# Substitutions in a binder for the DUF4783 domain-containing protein from Chitinophagaceae

Target, DUF4783 domain-containing protein: MKKLYKKILFTILCVFSMSVAVQAQEPLQEVVQYIRGGNVAGMAKYFDKSVGININNNQATYSASQAEIILKDFFTKNVVKDFNVAQSGNRENNAQWAIGDLTTSTGNYQLYVKISMINSKFLIKDFRFEKIDKKPTQ

Starting binder: ELYTFEIIARIEDDKLVVYEEKLLDNPEELKKLIEKGNYALNVTIDEDEGTADAMLVAFDDDDNDYFYSGSGTVEPIEDGKLRMTFTGPYSVQ

Modelled complex:
């Protein structure tokens, strides 16, 4: 009983911390909505001067305008059907993040996005897309 | 370089409840962050194929993100639990 209780409590605490942080993260919810709609033009207004993008372990840093091109191309080729946020959170350095499952026309990805709050503005800093090694979804 | 990560979990109300995490041959900084609870884990299971994919991201105080992305197998064990073993790369972003 004690072992099982400690393991369950540890898992629950991690999930609760993420859930509470989501309620305090209105800017992150806005970014999630842009992703869910495949609305790159909308989110591009909030790109930092340089944006890290990792697609299937290919990491590069782009200017805001280059990042918009890269993500428009990605979402044109992989049309978003849904984005289900599994977890999200805040960090003390004013960073907020979400991780979840991205369902697209070509298959599923795990997606991580990070934003930072600077001078009362949020700026999108990083994206990471990892293709799930599974059959294509219909 | 590829690393191995094992979890023992149960699906409860369509959510994954993790009971144990074991980092096999993983970097020491990742282990420390996971022990402190400074991480997030997203697991996707394909029950028909008996496979799973995991993305783990761990956070330090210096705004570094430590990623582990792996794929592997799902093995049912006693008490309705699943043993999942992932193999995949580790990176910092």
């Amino acid at each position: 009983m004690k072992k099982l209780y400690k393991k369950i409590l540890f898992t629950i605490l991690c999930v609760f911390s993420m859930s509470v942080a989501v309620q305090a993260q209105e800017p992150l919810q806005e970014v999630v909505q842009y992703i869910r709609g495949g609305n790159v033009a909308g989110m591009a207004k909030y790109f930092d001067k340089s944006v890290g993008i990792n697609i299937n372990n290919n990491q590069a840093t782009y200017s805001a305008s280059q990042a918009e091109i890269i993500l428009k191309d990605f979402f044109t080729k992989n049309v978003v059907k849904d984005f289900n946020v599994a977890q999200s959170g805040n960090r003390e350095n004013n960073a907020q993040w979400a991780i979840g499952d991205l369902t697209t026309s070509t298959g599923n990805y795990q997606l991580y996005v990070k934003i930072s709050m600077i001078n009362s503005k949020f700026l999108i800093k990083d994206f990471r897309f990892e293709k799930i090694d599974k059959k294509p979804t219909q | 370089e590829l690393y191995t990560f094992e979890i023992i979990a149960r699906i409860e109300d369509d959510k994954l409840v993790v009971y144990e995490e074991k980092l096999l041959d993983n970097p020491e900084e990742l282990k420390k962050l996971i022990e402190k609870g400074n991480y997030a884990l997203n697991v996707t299971i394909d029950e028909d194929e008996g496979t799973a994919d995991a993305m783990l991201v761990a956070f330090d105080d210096d705004d570094n993100d430590y990623f582990y992305s792996g794929s592997g197998t799902v093995e049912p064990i006693e008490d309705g639990k699943l043993r999942m073993t992932f193999t995949g790369p580790y990176s910092v972003q």

Every structure and every outcome below was computed, not measured.

## M55→S

Q: M55 lies in the binder's strand 4. Its side chain packs against the target's I99, Q110, R128 and E130, and its backbone hydrogen-bonds to Q110. Does M55→S strengthen the binding of the binder to the target?

A: No, binding is predicted to get much weaker, and the running best stays as it was. S55 keeps only a light touch on Q110. The pose shifts, and the binder's N42 loses its contacts with I99, D101 and Q110, while L16 gains one with I12. The likely reason is size: serine is too short and too polar to replace methionine's broad greasy contact.

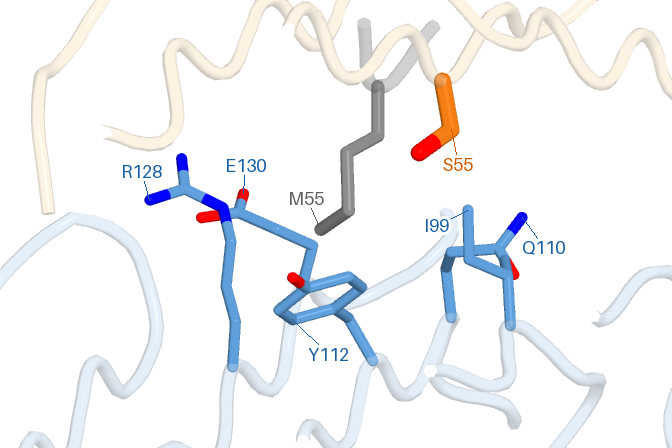
Close-up of M55→S, with the old side chain in gray, the new one in orange and the target's I99, Q110, Y112, R128 and E130 in blue. Only one of the repeated predictions is pictured each time, with dashes for its possible hydrogen bonds; only those that persist from model to model count as bonds in the text.

## A52→V

Q: A52 is also in strand 4, but it has no lasting contact with the target. Does A52→V improve complementarity at the interface with the target?

A: No, predicted binding is essentially unchanged, and the substitution is not carried forward. V52 makes no steady contact either, although the pose shifts. A slightly larger side chain that does not meet the target probably has little to add.

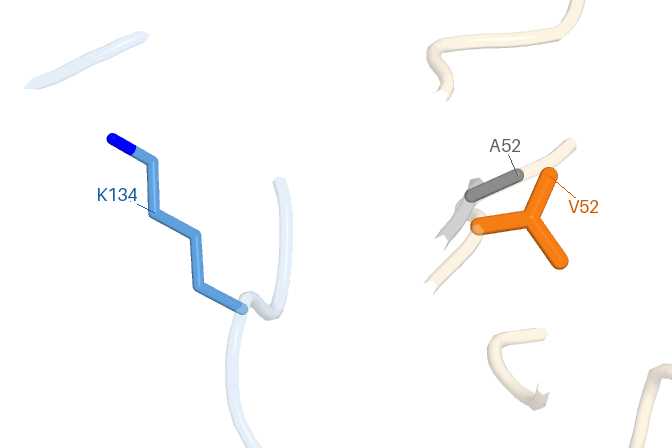
Close-up of A52→V, with the target's K134.

## D46→G, A54→E, N64→A, S91→L

Q: In the binder, D46 (strand 3) packs against the target's K134, A54 (strand 4) lightly touches Q110, N64 (a loop) hydrogen-bonds to R91 through its backbone, and S91 (strand 8) hydrogen-bonds to R128. Kindly let me know what you would expect D46→G, A54→E, N64→A and S91→L together to do to the strength of binding, if anything.

A: Probably weaken it, and by a large margin in the prediction. The running best is kept. The mutant yields no dependable pose, so there are no new contacts to read. S91→L does remove a side chain able to hydrogen-bond to R128, which may contribute, but the four substitutions cannot be told apart.

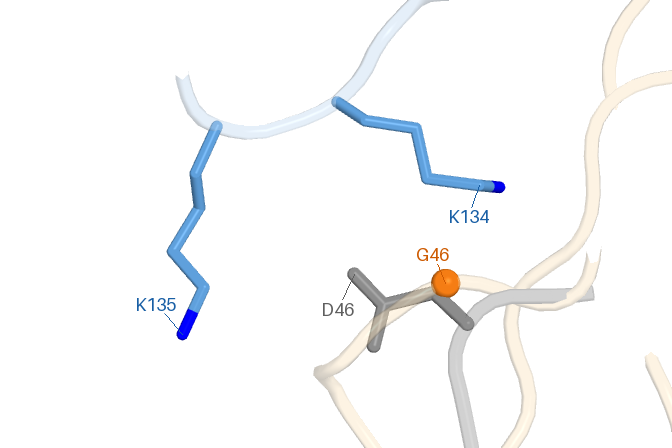
Close-up of D46→G, with the mutant laid onto the earlier design's pose and the target's K134 and K135 shown.

## Y39→W, N42→S, I45→Y, M55→S

Q: Three of these binder residues sit in strand 3: Y39 packs on the target's F10, N42 packs on I99 and hydrogen-bonds to D101 and Q110, and I45 has no steady contact. M55, in strand 4, covers I99, Q110, R128 and E130. True or false: the Y39→W, N42→S, I45→Y, M55→S variant would outperform the running best in binding the target.

A: False, it is predicted to underperform badly, and none of it is kept. No trustworthy pose emerges. M55→S was harmful by itself in the first mutant, so it probably accounts for part of the loss; what the other three add is unknown.

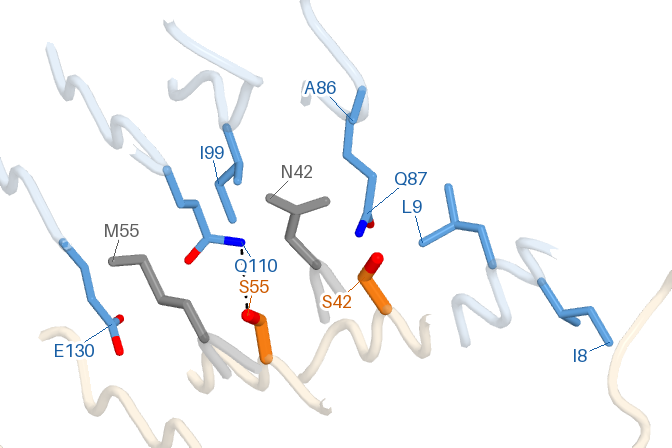
Close-up of N42→S and M55→S, with the target's I8, L9, A86, Q87, I99, Q110 and E130.

## D46→K

Q: The binder's D46, in strand 3, packs against the target's K134, a residue of opposite charge. Does the D46→K variant retain less affinity for the target than the running best?

A: No, it is predicted to retain about the same, and the running best does not change. The pose shifts, and K46 lies lightly against I132 and D133 instead of K134. Lysine gives up an attractive charge near K134 but comes close to the acidic D133, so the two effects may roughly cancel.

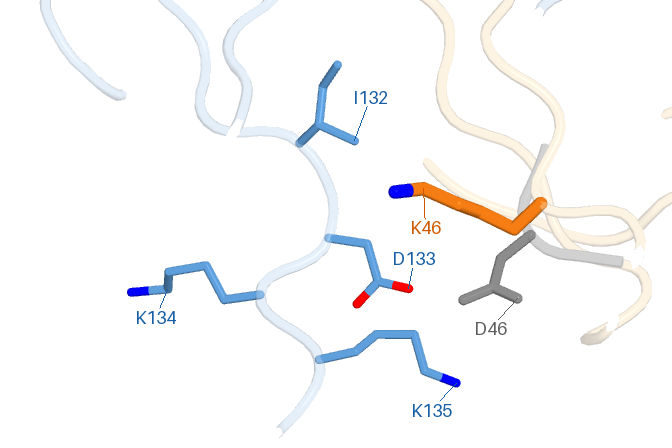
Close-up of D46→K, with the target's I132, D133, K134 and K135.

## G37→D, F59→M, D63→A, F67→M

Q: In the binder, G37 (a loop) grazes the target's F10. F59 (strand 4) packs on R91, W97 and Y112, D63 (a loop) forms salt bridges with R91 and K114, and F67 (strand 5) packs on Y112 and R128. I am working through a panel of designs and would really appreciate your view: do G37→D, F59→M, D63→A and F67→M make the binder stick better to the target?

A: No, they are predicted to make binding worse, and the running best stands. D37 grazes F16 and S17, M59 keeps R91 and W97 but not Y112, A63 touches nothing steadily, and M67 holds both of its partners. Elsewhere D65 stops packing on Y112, while D61 gains a salt bridge with R91 and P89 packs on N57. Thinner cover over the aromatic Y112 is one possible reason, though the substitutions were not separated.

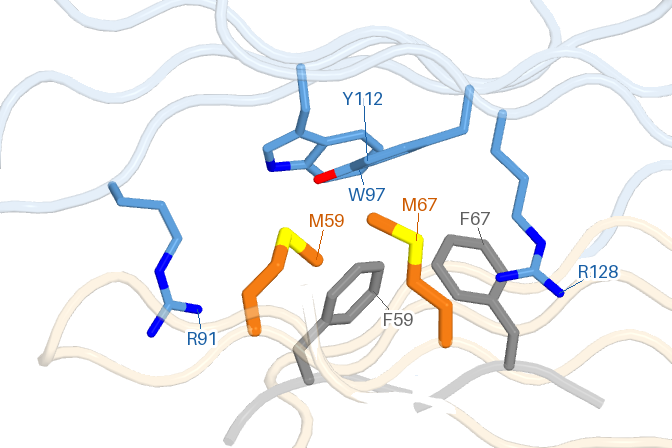
Close-up of F59→M and F67→M, with the target's R91, W97, Y112 and R128.

## I34→E, T44→A, D60→M, D65→L

Q: The binder's I34 (helix 1) brushes the target's F10, T44 (strand 3) hydrogen-bonds to D101 and packs on I132, and D60 (a loop) hydrogen-bonds to R91 through its backbone. D65 (strand 5) forms salt bridges with R91 and K114, and also hydrogen-bonds to Y112, despite lying near the like-charged D126. Do these four substitutions strengthen the binding of the binder to the target?

A: No, binding is predicted to get much weaker, so the running best carries on. The mutant has no reliable pose. Leucine at 65 cannot pair with the positive charges of R91 and K114, a plausible share of the damage, but the blame stays divided among four changes.

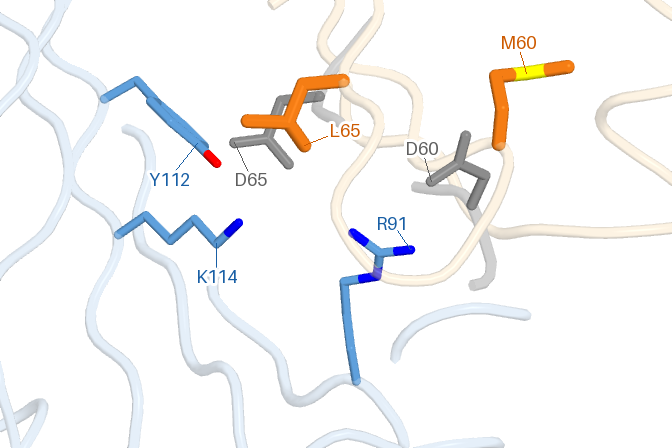
Close-up of D65→L and D60→M, with the target's R91, Y112 and K114.

## T44→V

Q: T44, in the binder's strand 3, hydrogen-bonds to the target's D101 and packs on I132. Does T44→V improve complementarity at the interface with the target?

A: Yes, binding is predicted to improve, and V44 is carried forward in a new running best. V44 packs on both Q110 and I132. The hydrogen bond to D101 is gone, and so is the one from M55's backbone to Q110, as the pose shifts. Valine's nonpolar side chain probably suits the greasy I132 better than threonine's does, enough to outweigh those losses.

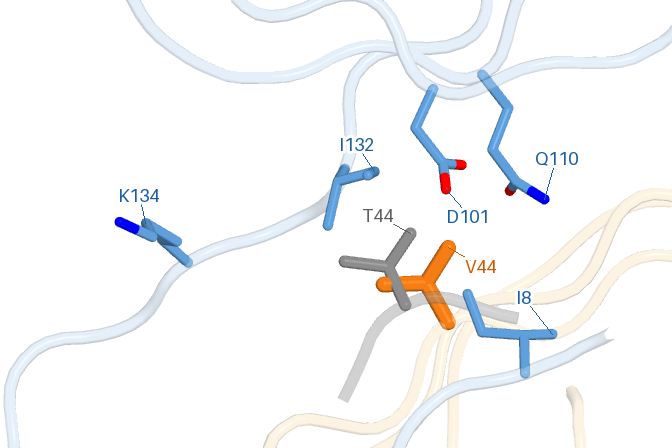
Close-up of T44→V, with the target's I8, D101, Q110, I132 and K134.

## D63→N

Q: In the running best, the binder's loop residue D63 forms salt bridges with the target's R91 and K114, a hydrogen bond to N93, and a backbone hydrogen bond to K114. Kindly let me know what you would expect D63→N to do to the strength of binding, if anything.

A: Probably nothing: the prediction is a tie, and D63 stays. N63 packs on N93, and the salt bridges disappear as the pose shifts. Asparagine is about the same size but uncharged, so the charge at this position seems to matter less than its contacts suggest, perhaps because D65 also faces R91 and K114.

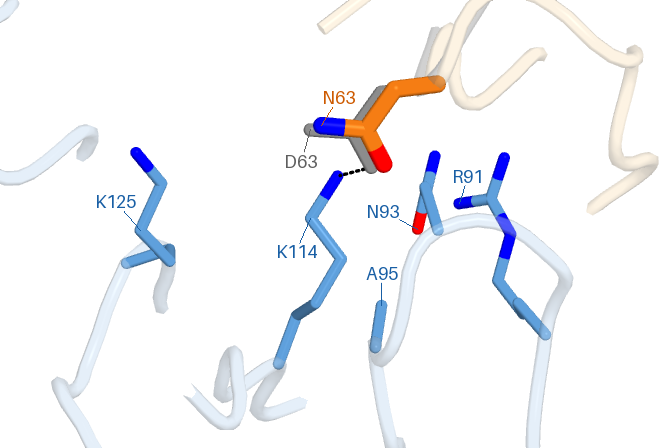
Close-up of D63→N, with the target's R91, N93, A95, K114 and K125.

## I45→L, D53→N, S69→V, V74→A

Q: The binder's I45 (strand 3) lightly touches the target's K6, D53 (strand 4) packs on I132, S69 (strand 5) lightly touches R128 and E130, and V74 (strand 6) meets nothing steadily. True or false: the I45→L, D53→N, S69→V, V74→A variant would outperform the running best in binding the target.

A: True, it is predicted to outperform it, and all four substitutions join the running best. N53 packs on I132 and D133, and its side chain hydrogen-bonds to the backbone of D133. V69 packs more firmly on E130, while L45 and A74 have no steady contact. The pose shifts, and Q93 loses its hydrogen bond to R128. Removing D53's negative charge beside D133 may help, but the gain belongs to the group.

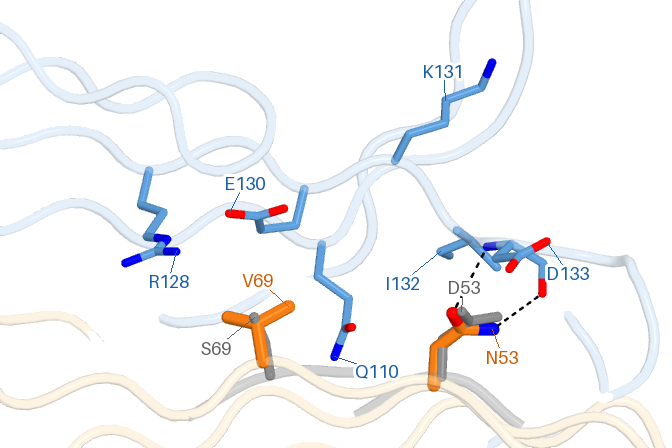
Close-up of D53→N and S69→V, with the old binder laid onto the new pose and the target's Q110, R128, E130, K131, I132 and D133 shown.

## D14→E, K22→Y, N42→Q, S91→L

Q: The binder's D14 (a loop) and K22 (strand 2) have no steady contact with the target. N42 (strand 3) packs on I99 and hydrogen-bonds to Q110 through its backbone, and S91 (strand 8) hydrogen-bonds to R128. Does the variant with all four substitutions retain less affinity for the target than the running best?

A: Yes, it is predicted to retain far less, and the running best is untouched. Yet Q42 gains contacts, packing on A86, I99, G100 and Q110 and adding a side-chain hydrogen bond to Q110. L91 packs on N57 and R128 in place of its hydrogen bond, M55 again packs on R128, and S71 lets go of D133. E14 and Y22 still touch nothing steadily. These contacts do not explain so large a loss.

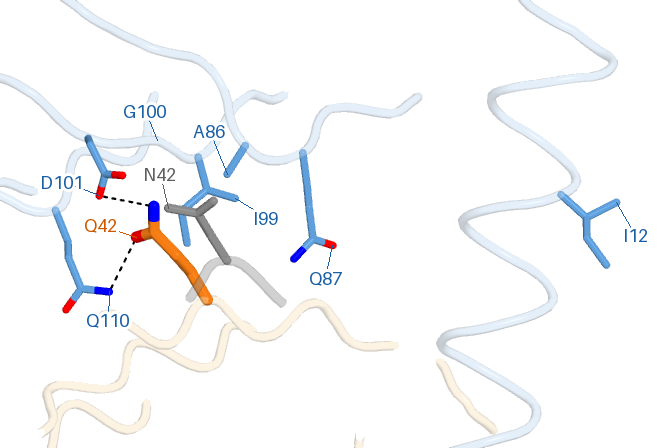
Close-up of N42→Q, with the target's I12, A86, Q87, I99, G100, D101 and Q110.

## L45→W

Q: L45, in the binder's strand 3, has no steady contact with the target. I am working through a panel of designs and would really appreciate your view: does L45→W make the binder stick better to the target?

A: No, it is predicted to make binding much worse, and L45 remains. The pose can no longer be trusted, so no replacement contacts can be described. Tryptophan is far bulkier than leucine, and there may be no room for it here.

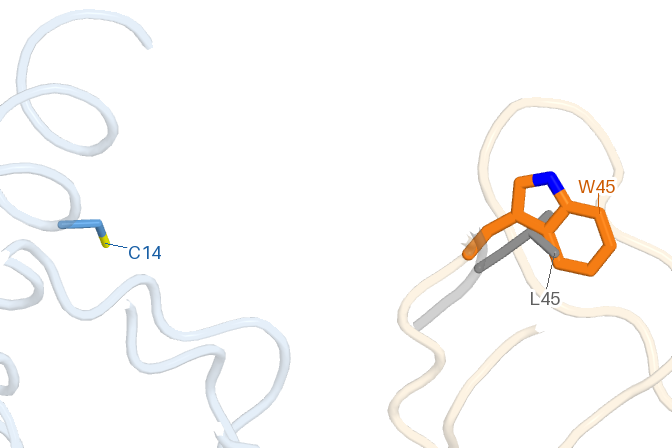
Close-up of L45→W, with the target's C14.

## Y39→M, V44→M, F67→E, S71→R

Q: In the running best, the binder's Y39 and V44 (strand 3) pack on the target's I8 and on Q110 with I132, respectively. In strand 5, F67 packs on Y112 and R128, and S71 packs on D133. Do these four substitutions strengthen the binding of the binder to the target?

A: No, binding is predicted to get much weaker, and nothing is carried forward. No dependable pose remains. Placing a charged glutamate where phenylalanine packed against the aromatic Y112 is a likely contributor, though the mutant cannot single it out.

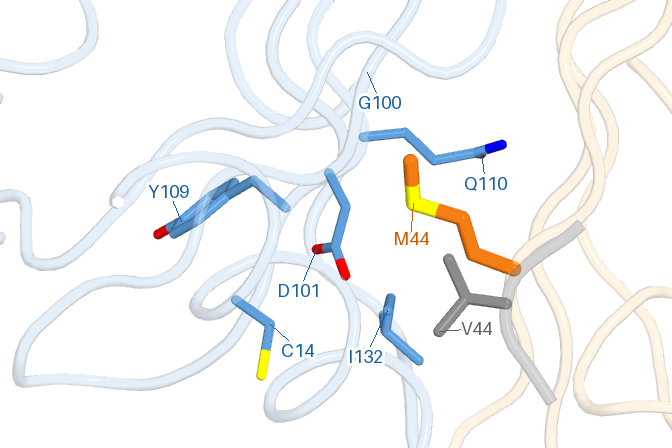
Close-up of V44→M, with the target's C14, G100, D101, Y109, Q110 and I132.

## V44→I, L45→F, F59→Y, F67→I

Q: The binder's V44 (strand 3) packs on the target's Q110 and I132, and its neighbor L45 has no steady contact. F59 (strand 4) packs on R91 and W97, and F67 (strand 5) on Y112 and R128. Do V44→I, L45→F, F59→Y and F67→I improve complementarity at the interface with the target?

A: No, predicted binding is unchanged, and the running best stays. I44 adds D101 to its partners, F45 still has no steady contact, Y59 keeps R91 but drops W97, and I67 keeps Y112 but drops R128. The pose shifts, and D60 loses its backbone hydrogen bond to R91. All four new side chains are still largely nonpolar or aromatic, which may be why small gains and losses balance.

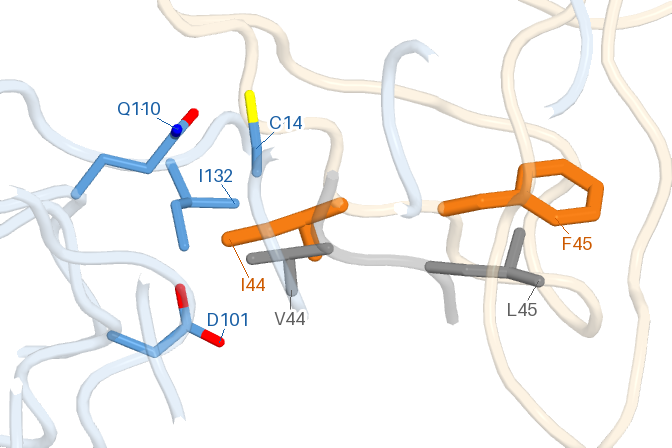
Close-up of V44→I and L45→F, with the target's C14, D101, Q110 and I132.

## V18→I, K22→E, V43→I, V69→R

Q: In the binder, V18 (strand 2) lightly touches the target's I8 and F10, K22 (strand 2) meets nothing steadily, V43 (strand 3) lightly touches Q110, and V69 (strand 5) packs on E130. Kindly let me know what you would expect these four substitutions to do to the strength of binding, if anything.

A: Probably weaken it; the predicted loss is plain, and the running best is kept. R69 still packs on E130 and gains a side-chain hydrogen bond to the backbone of K131. I18 loses its light touches, I43 keeps its own, and E22 meets nothing. As the pose shifts, T51 packs on P136 and Q93 regains its hydrogen bond to R128. Arginine's positive charge near K131 may be unwelcome, but that is only one candidate among four changes.

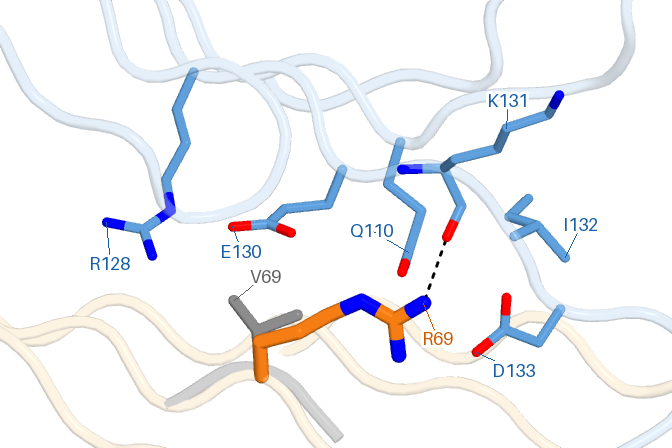
Close-up of V69→R, with the target's Q110, R128, E130, K131, I132 and D133.

## V18→I, V43→I, E47→L, T51→I

Q: V18 and V43 are again the binder residues that lightly touch the target's I8 and F10, and Q110. E47 (a loop) has no steady contact, and T51 (strand 4) lightly touches D133, K134 and K135. True or false: the V18→I, V43→I, E47→L, T51→I variant would outperform the running best in binding the target.

A: False, the two are predicted to tie, and the running best does not change. I51 packs on K134, K135 and P136, while I18, I43 and L47 have no steady contact. The pose shifts. Isoleucine offers the lysines bulk but no opposite charge, which may limit its value. Since V18→I and V43→I are tolerated here, K22→E and V69→R look the likelier culprits in the previous mutant.

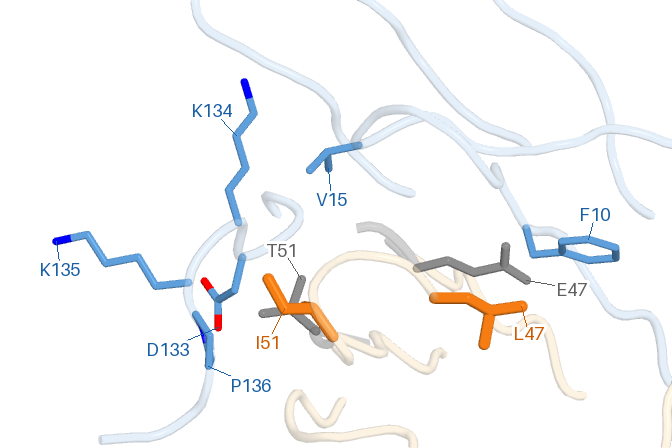
Close-up of T51→I and E47→L, with the target's F10, V15, D133, K134, K135 and P136.

## Y19→F, E35→D, L45→N, Q93→R

Q: The binder's Y19 (strand 2), E35 (helix 1) and L45 (strand 3) have no steady contact with the target. Q93 (strand 8) packs on Q59 and uses its side chain to hydrogen-bond to D126 and to the backbone of F127. Does the variant with all four substitutions retain less affinity for the target than the running best?

A: Yes, it is predicted to retain far less, and the running best stands. R93 packs on Q59 and D126 and forms a salt bridge with D126, but no longer bonds to F127. F19, D35 and N45 still touch nothing steadily. In the shifted pose, N42 packs on G100 and M55 on R128, while S71 loses D133. The contacts alone do not explain the size of the drop; polar asparagine in place of leucine at 45 is one possible cause.

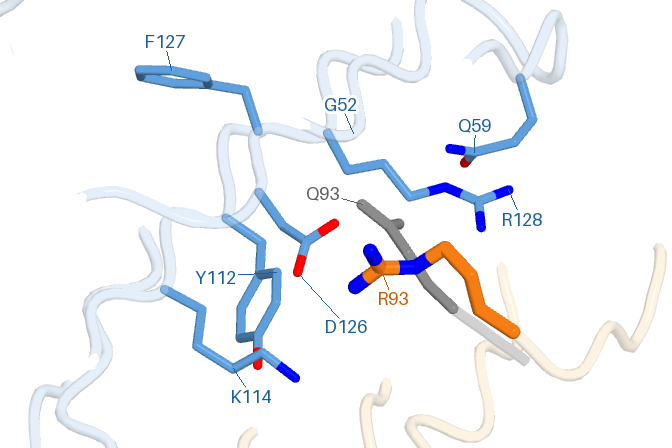
Close-up of Q93→R, with the target's G52, Q59, Y112, K114, D126, F127 and R128.

## The overall best design

The best design carries T44→V, I45→L, D53→N, S69→V and V74→A. It is predicted to bind far better than the starting binder, and its modelled interface is confident.

Final binder: ELYTFEIIARIEDDKLVVYEEKLLDNPEELKKLIEKGNYALNVVLDEDEGTANAMLVAFDDDDNDYFYVGSGTAEPIEDGKLRMTFTGPYSVQ

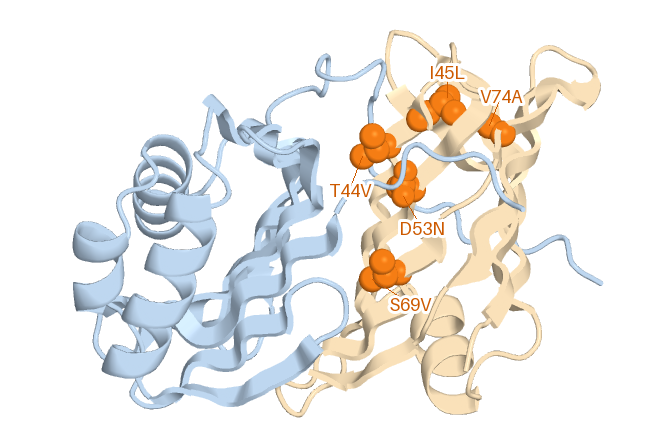
The whole final complex, with the target in pale blue, the binder in pale orange, and the side chains that differ from the start as orange spheres.

## What this target wants from a binder

The predictions favor a nonpolar center. Position 55 needs a long, greasy side chain such as methionine to cover Q110 and E130; serine alone was costly. Position 44 favors valine over threonine beside I132. Isoleucine there was tolerated within a group, while methionine and alanine appeared only in groups that failed.

Around Y112, R91 and W97, the predictions favor large nonpolar or aromatic side chains at 59 and 67. Tyrosine at 59 with isoleucine at 67 held level; glutamate at 67 came in a failing group. Next to them, an acid at 65 answers the positive R91 and K114, and its loss coincided with a collapse. At 63 the charge appears dispensable, since asparagine tied.

At the edge near D133, asparagine at 53 and valine at 69 arrived together in an improvement, so their separate worth is unknown. Arginine at 69 is a doubtful choice.

Keeping N42, S91 and Q93 is the cautious course: every group that altered them lost heavily, though none isolates them. Position 45 shows that a residue without steady target contact can still matter. Leucine serves there, phenylalanine was tolerated in a group, and tryptophan alone is to be avoided. Positions 46 and 52 look forgiving, since lysine and valine, respectively, changed little.